The starting design is a 126-residue nanobody against an integrase DNA-binding domain-containing protein from Pseudomonadota. All structures and binding effects here are computed predictions, not experimental measurements.

Target: MSQKQPTKPLSTKAIEAMEPNSKDRSDTGENTGLRVFCGATGIKTFFYRYSSPVTHKLVQLKIGNFPQTSLSEERVKLQALKQLRQLGRCLATEMKEEKQYKKQEQLQL

Starting design: QVQLQESGGGLVQPGSSLRLSCAASGFTFSRADMHWVRQAPGKGPEWVSIIAYDGRKANYATSVKGRFSISRDNPSKTLYLQMNSLRPEDSAVYYCARTPSSRGPLELLGLLSNYRGQGTQVTVSS

Here is the predicted structure of the unmutated complex.
């Protein structure tokens, strides 16, 4: 028998109801790693939380803001990012390198 | 500039096959992992498949695994999606996307946030 399901999947209704400074919420199943944070301002932000293969520390990568992006859109982003990690790509390092590349392009003008 | 042009869609009956193509220019194709994403009317986008830059590893969404096959031809800068045993739920506009190995996932995240090109329409209807 599989392990009991200790948390429910995210839903748009649950995200809409999140109060400022409430505990962040996590998705389940195939969407494990998707989190929603609601801070003091009440702005709701989607993150992908994963363990860095380089530093072995937890990393949270911002991937959108509710409701500008929907839960379904964020789930698609999550799956794509998980597939990139399964190919061995280090997302945090690549984003740092991408920012440096864009900065270097500006300076060469 | 980066250009991705999808083609090969059409109207077919259930059980049929189609082969989609994506012609790429304006970047080093052989250094980018490539994806297929689809969007059906009234639904959010759905990630479909990925193939690594060198073509050696691929993966698929559960909904299409065993029926779809992604491939690439790096000399011709072309990405393919062979779709077999098509079902009505496969009806959608299909888009290709890149994630360059040196630049991270920003373009894919942009595509999945509605910054799409024209795509190619696949309609499966009896």

Numbering is sequential along each chain, not by an antibody scheme. The binder lies against a mostly helical surface. Its framework residues Pro45 and Trp47 meet target Glu73, Ala80 and Gln83, while CDR2 gathers around target Gln83 and Leu87. In CDR1, Asp33 forms a salt bridge with target Arg89, and CDR3 leucines rest on target Val76, Lys77, Ala80, Leu81 and Glu98.

## Ser113 to proline

Q: Is S113P predicted to weaken or strengthen association with the target?

A: Neither. At this CDR3 position, neither serine nor the more rigid proline keeps a steady target contact.

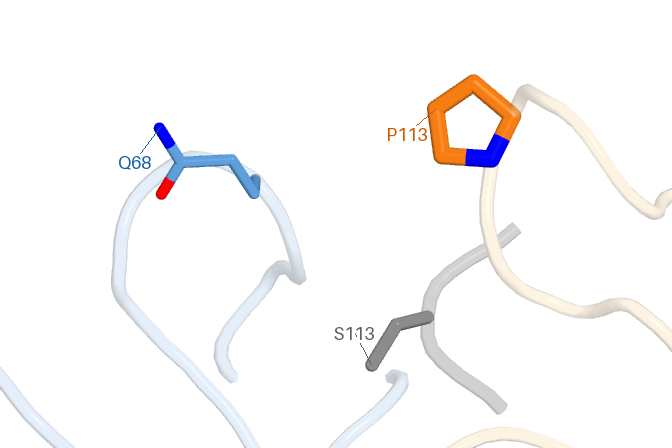
S113P near target Gln68, with the old side chain gray, the new one orange and the target blue. Only one of the repeated predictions is pictured each time, with dashes for its possible hydrogen bonds; the discussion ignores those that don't recur across predictions.

## His35 to leucine

Q: Is the H35L variant a stronger or weaker predicted binder than the starting design?

A: A weaker one. His35 in CDR1 has no lasting target contact, and the variant cannot be placed reliably, so the contacts leave the loss unexplained.

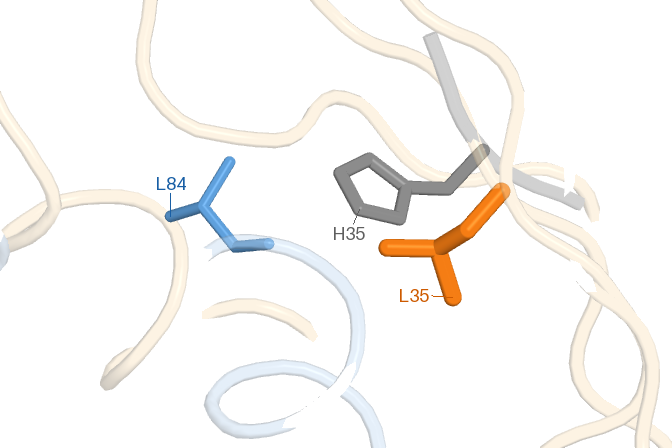
H35L beside target Leu84.

## Ile50 to arginine

Q: Would I50R leave predicted binding unaffected?

A: No, it would drop sharply. Ile50 in CDR2 lies against target Gln83 and Leu87. The variant's pose is uncertain, but a long, charged side chain probably suits this partly hydrophobic patch poorly.

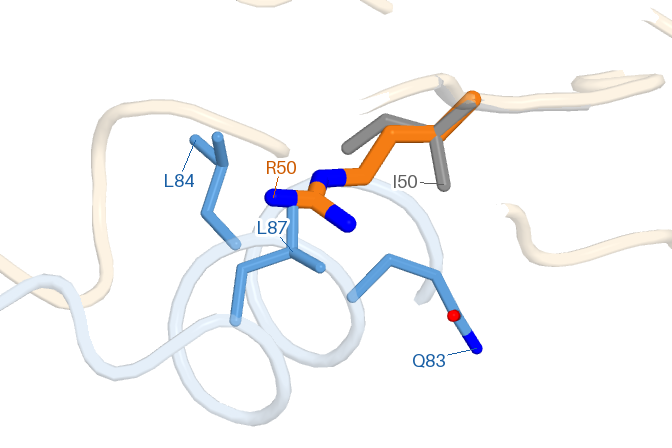
I50R laid onto the earlier pose, with target Gln83, Leu84 and Leu87.

## Pro105 to serine

Q: Does P105S weaken or strengthen the modelled association?

A: It does neither. Pro105 in CDR3 only grazes target Met95 and Glu98, and serine grazes just Glu98, so there seems little packing to lose.

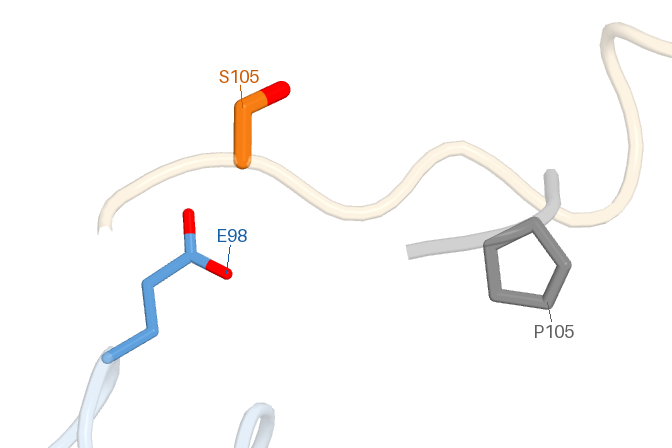
P105S beside target Glu98.

## Ser113 to arginine

Q: Which better describes S113R: a stronger predicted binder than the best design so far, or a weaker one?

A: Neither; it is about equivalent. Where serine had no steady partner, arginine forms a salt bridge with target Glu73. The pose shifts, bringing binder Ile50 onto target Leu84 and binder Leu106 onto target Lys62, yet the added contacts bring no clear benefit.

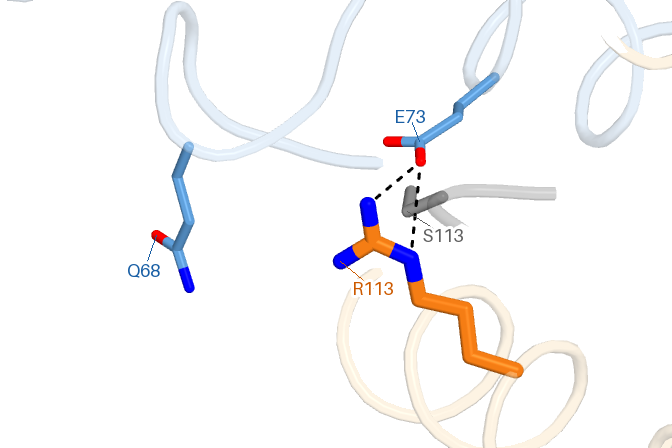
S113R with target Gln68 and Glu73.

## Thr99 to glutamate

Q: Is it true that T99E would leave computed binding unaffected?

A: No, it would drop. Thr99 in CDR3 lightly touches target Leu84. The variant has no dependable pose, though a carboxylate beside that leucine is plausibly costly.

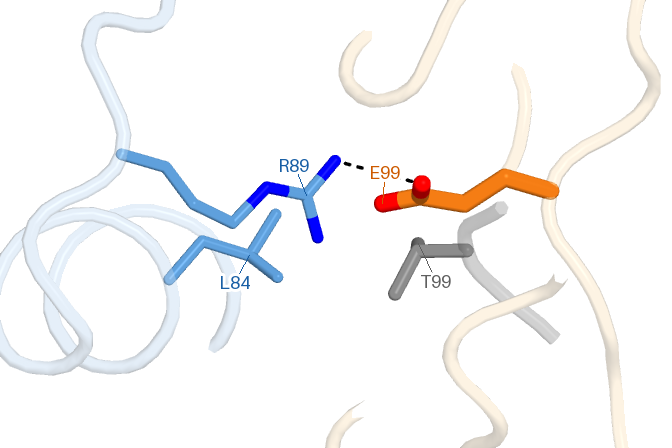
T99E with target Leu84 and Arg89.

## Gly110 to arginine

Q: Does G110R weaken or strengthen the predicted association?

A: It strengthens it, and the change is carried forward. Neither residue at this CDR3 position holds a target contact. Elsewhere, binder Arg103 gains a backbone hydrogen bond to target Arg89, while binder Pro45 leaves target Glu73. Replacing a flexible glycine may help indirectly, by shaping the loop.

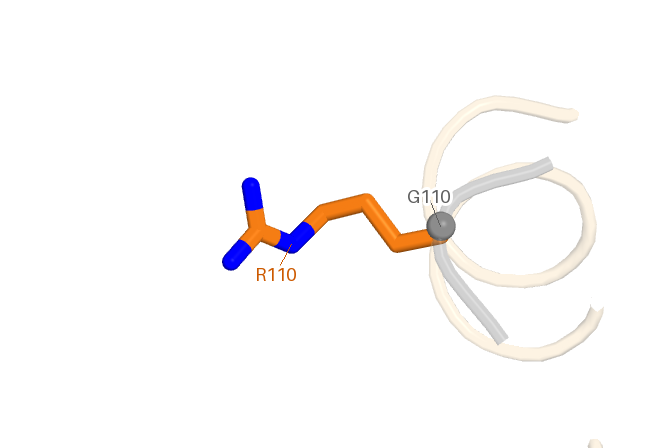
G110R, with no target residue close enough to draw.

## Gly104 to histidine

Q: Is G104H expected to give a stronger or weaker binder than the best design so far?

A: Neither. Gly104 in CDR3 makes a backbone hydrogen bond to target Glu98, which histidine only brushes. As the pose shifts, the binder gains packing on target Glu73 and Val76 but loses backbone bonds to Arg89 and a contact with Leu81, perhaps an even trade.

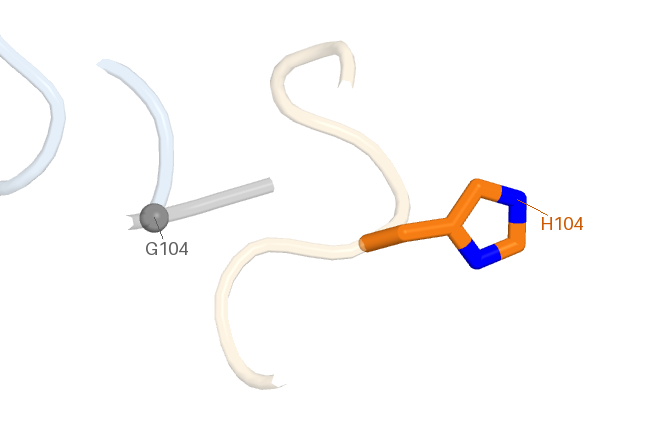
G104H, with no target residue near enough to show.

## Asn59 to serine

Q: Would N59S leave modelled binding unchanged?

A: No, it would fall. Asn59 in CDR2 hydrogen-bonds to target Gln83 and Gln86 and leans on Gln83. The variant's placement is uncertain, but serine is probably too short to replace the amide.

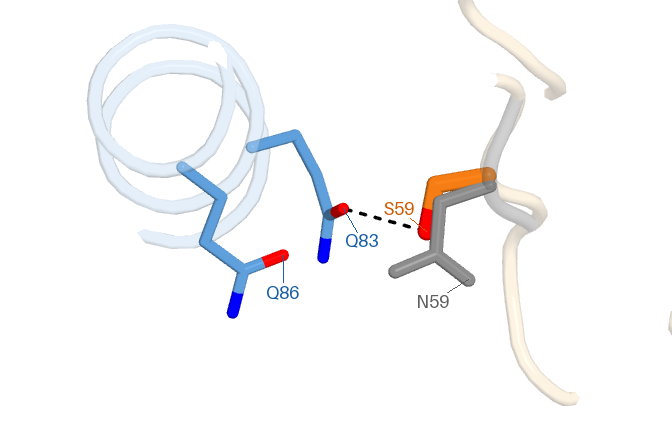
N59S with target Gln83 and Gln86.

## Thr99 to glutamate, with Arg110

Q: With G110R in place, does T99E weaken or strengthen the predicted association?

A: It weakens it greatly. Binder Thr99 now sits against target Leu84 and makes a backbone hydrogen bond to target Arg89. Glutamate again yields no reliable pose, despite the positive charge nearby. The closer fit may leave more to lose.

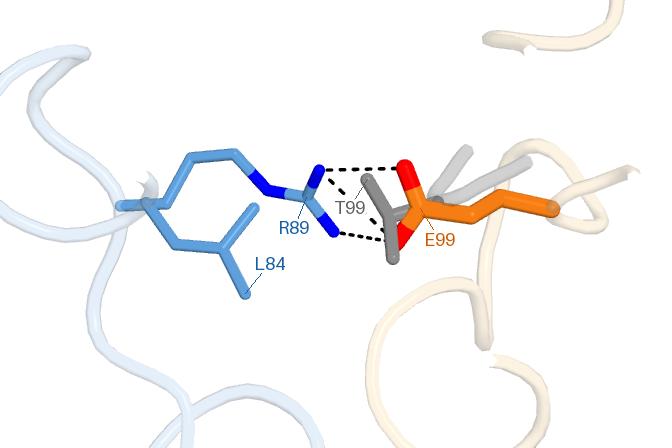
T99E in the G110R design, with target Leu84 and Arg89.

## Leu112 to glutamine

Q: Is the L112Q variant a stronger or weaker predicted binder than the best design so far?

A: A much weaker one. Leu112 in CDR3 rests against target Lys77, whose side chain is mostly hydrocarbon. The variant cannot be confidently positioned, but a polar amide likely forfeits hydrophobic packing.

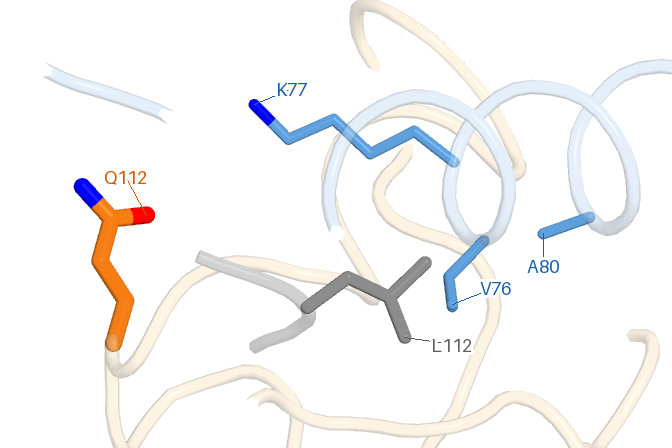
L112Q laid onto the earlier pose, with target Val76, Lys77 and Ala80.

## Pro105 to leucine

Q: Is it true that P105L would leave predicted binding unaffected?

A: No, it would rise greatly, and the change is kept. Binder Pro105 by now contacts target Leu91 and Met95. Leucine keeps both, reaches target Glu94 and adds a backbone hydrogen bond to target Glu98. The framework also gains packing on target Glu73 and Val76. Leucine probably fills the hydrophobic patch better, and unlike proline it has a backbone NH, though that alone did not help serine earlier.

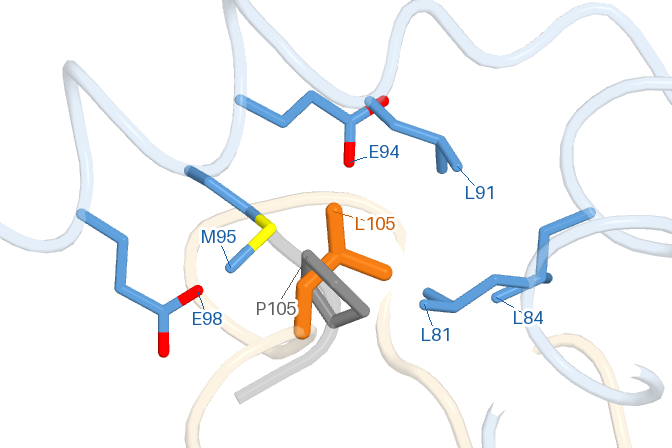
P105L among target Leu91, Glu94, Met95 and Glu98.

## Leu105 to lysine

Q: Does L105K weaken or strengthen the computed association?

A: It weakens it severely. Lysine gives up leucine's packing and backbone bond, and merely skims target Glu98. Binder His35 and Ile50 also lose target Leu84, and binder Trp47 loses target Ala80. A positive charge near glutamates apparently cannot replace hydrophobic fit.

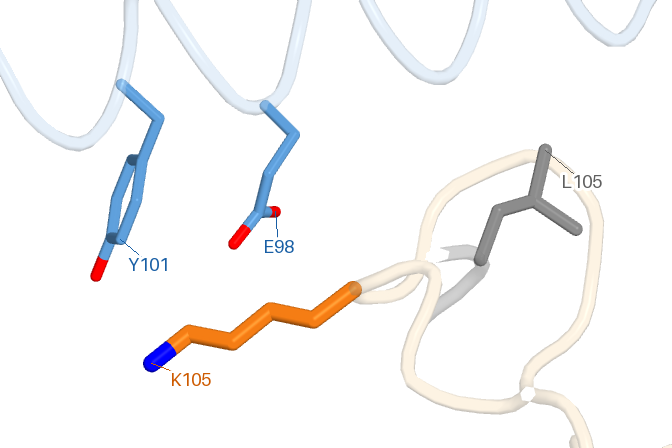
L105K with target Glu98 and Tyr101.

## Leu112 to isoleucine

Q: Is L112I expected to give a stronger or weaker binder than the best design so far?

A: Neither, so leucine stays. Isoleucine keeps leucine's contacts with target Val76 and Lys77 and adds Glu73. Taken with L112Q, this suggests that hydrophobicity matters more here than exact shape.

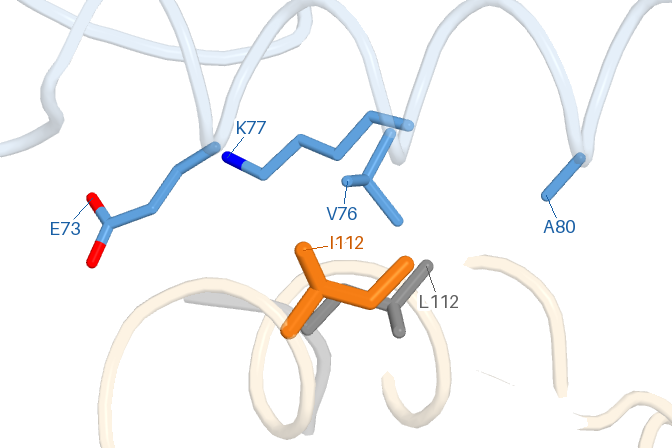
L112I with target Glu73, Val76, Lys77 and Ala80.

## Ser101 to glutamine

Q: Would S101Q leave modelled binding unaffected?

A: No, it would rise, and the change is carried forward. Ser101 in CDR3 makes a backbone hydrogen bond to target Arg89, whereas glutamine only grazes target Arg89 and Glu94. These contacts do not explain the gain.

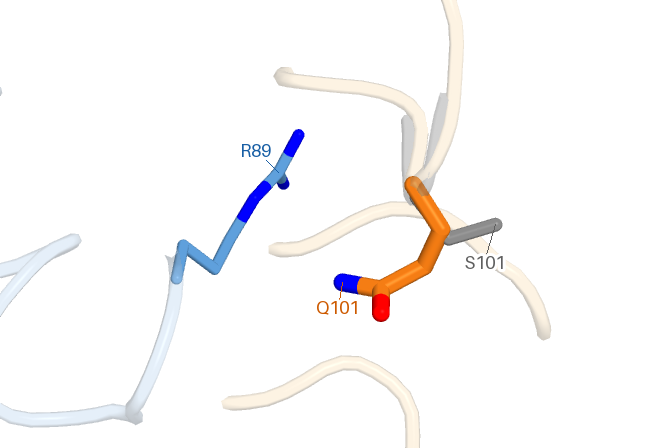
S101Q beside target Arg89.

## Gln101 to arginine

Q: Does Q101R weaken or strengthen the predicted association?

A: It does neither, so glutamine stays. Arginine lies more fully against target Arg89 but brings like charges together, and binder Glu107 loses its backbone hydrogen bond to target Glu98. The gain and costs may cancel.

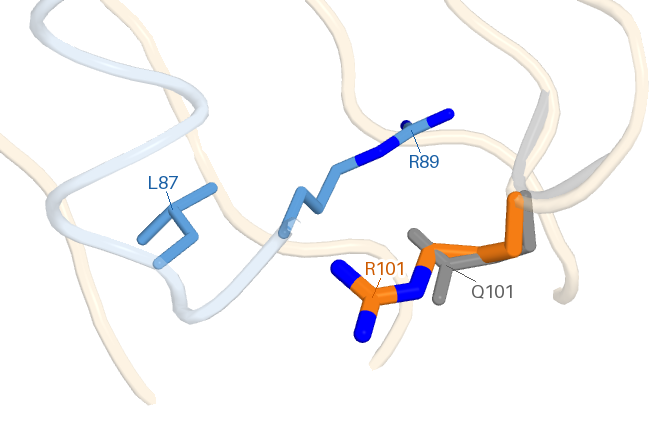
Q101R with target Leu87 and Arg89.

## Asp33 to tyrosine

Q: Is the D33Y variant a stronger or weaker predicted binder than the best design so far?

A: A weaker one. Both CDR1 residues touch target Leu84 and Leu87, but tyrosine swaps the salt bridge with target Arg89 for simple packing, probably the main cost. Binder Gln101 gains a backbone bond to Arg89 as binder Thr99 loses one. Binder Ala52 also loses target Leu87, and binder Glu107 its bond to target Glu98.

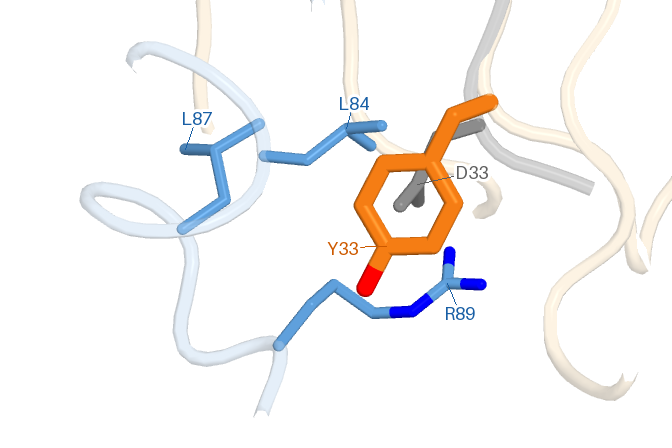
D33Y with target Leu84, Leu87 and Arg89.

## What the target wants

The best design overall is S101Q/P105L/G110R, which has a confidently modelled interface and is predicted to bind far better than the start.

Final design: QVQLQESGGGLVQPGSSLRLSCAASGFTFSRADMHWVRQAPGKGPEWVSIIAYDGRKANYATSVKGRFSISRDNPSKTLYLQMNSLRPEDSAVYYCARTPQSRGLLELLRLLSNYRGQGTQVTVSS

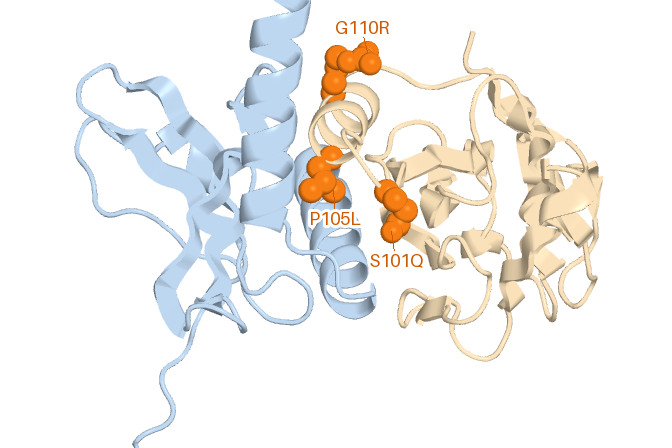
The final complex, with the target pale blue, the binder pale orange and the S101Q/P105L/G110R side chains as orange spheres.

The predictions favor hydrophobic side chains along the target's helices: binder Leu105 against target Leu91 and Met95, binder Ile50 against target Leu84 and Leu87, and leucine or isoleucine at binder position 112 against target Val76 and Lys77. Binder Trp47, Leu106 and Leu109 extend this surface, though no trial tests them.

Among polar residues, they favor binder Asp33 paired with target Arg89, binder Asn59 bonded to target Gln83, and binder His35 and the small, neutral Thr99 beside target Leu84. Binder Gln101 and Arg110 help for less clear reasons.

They disfavor arginine at binder position 50, glutamate at 99, lysine at 105 and glutamine at 112, all polar groups at packing sites, along with tyrosine at 33, leucine at 35 and serine at 59.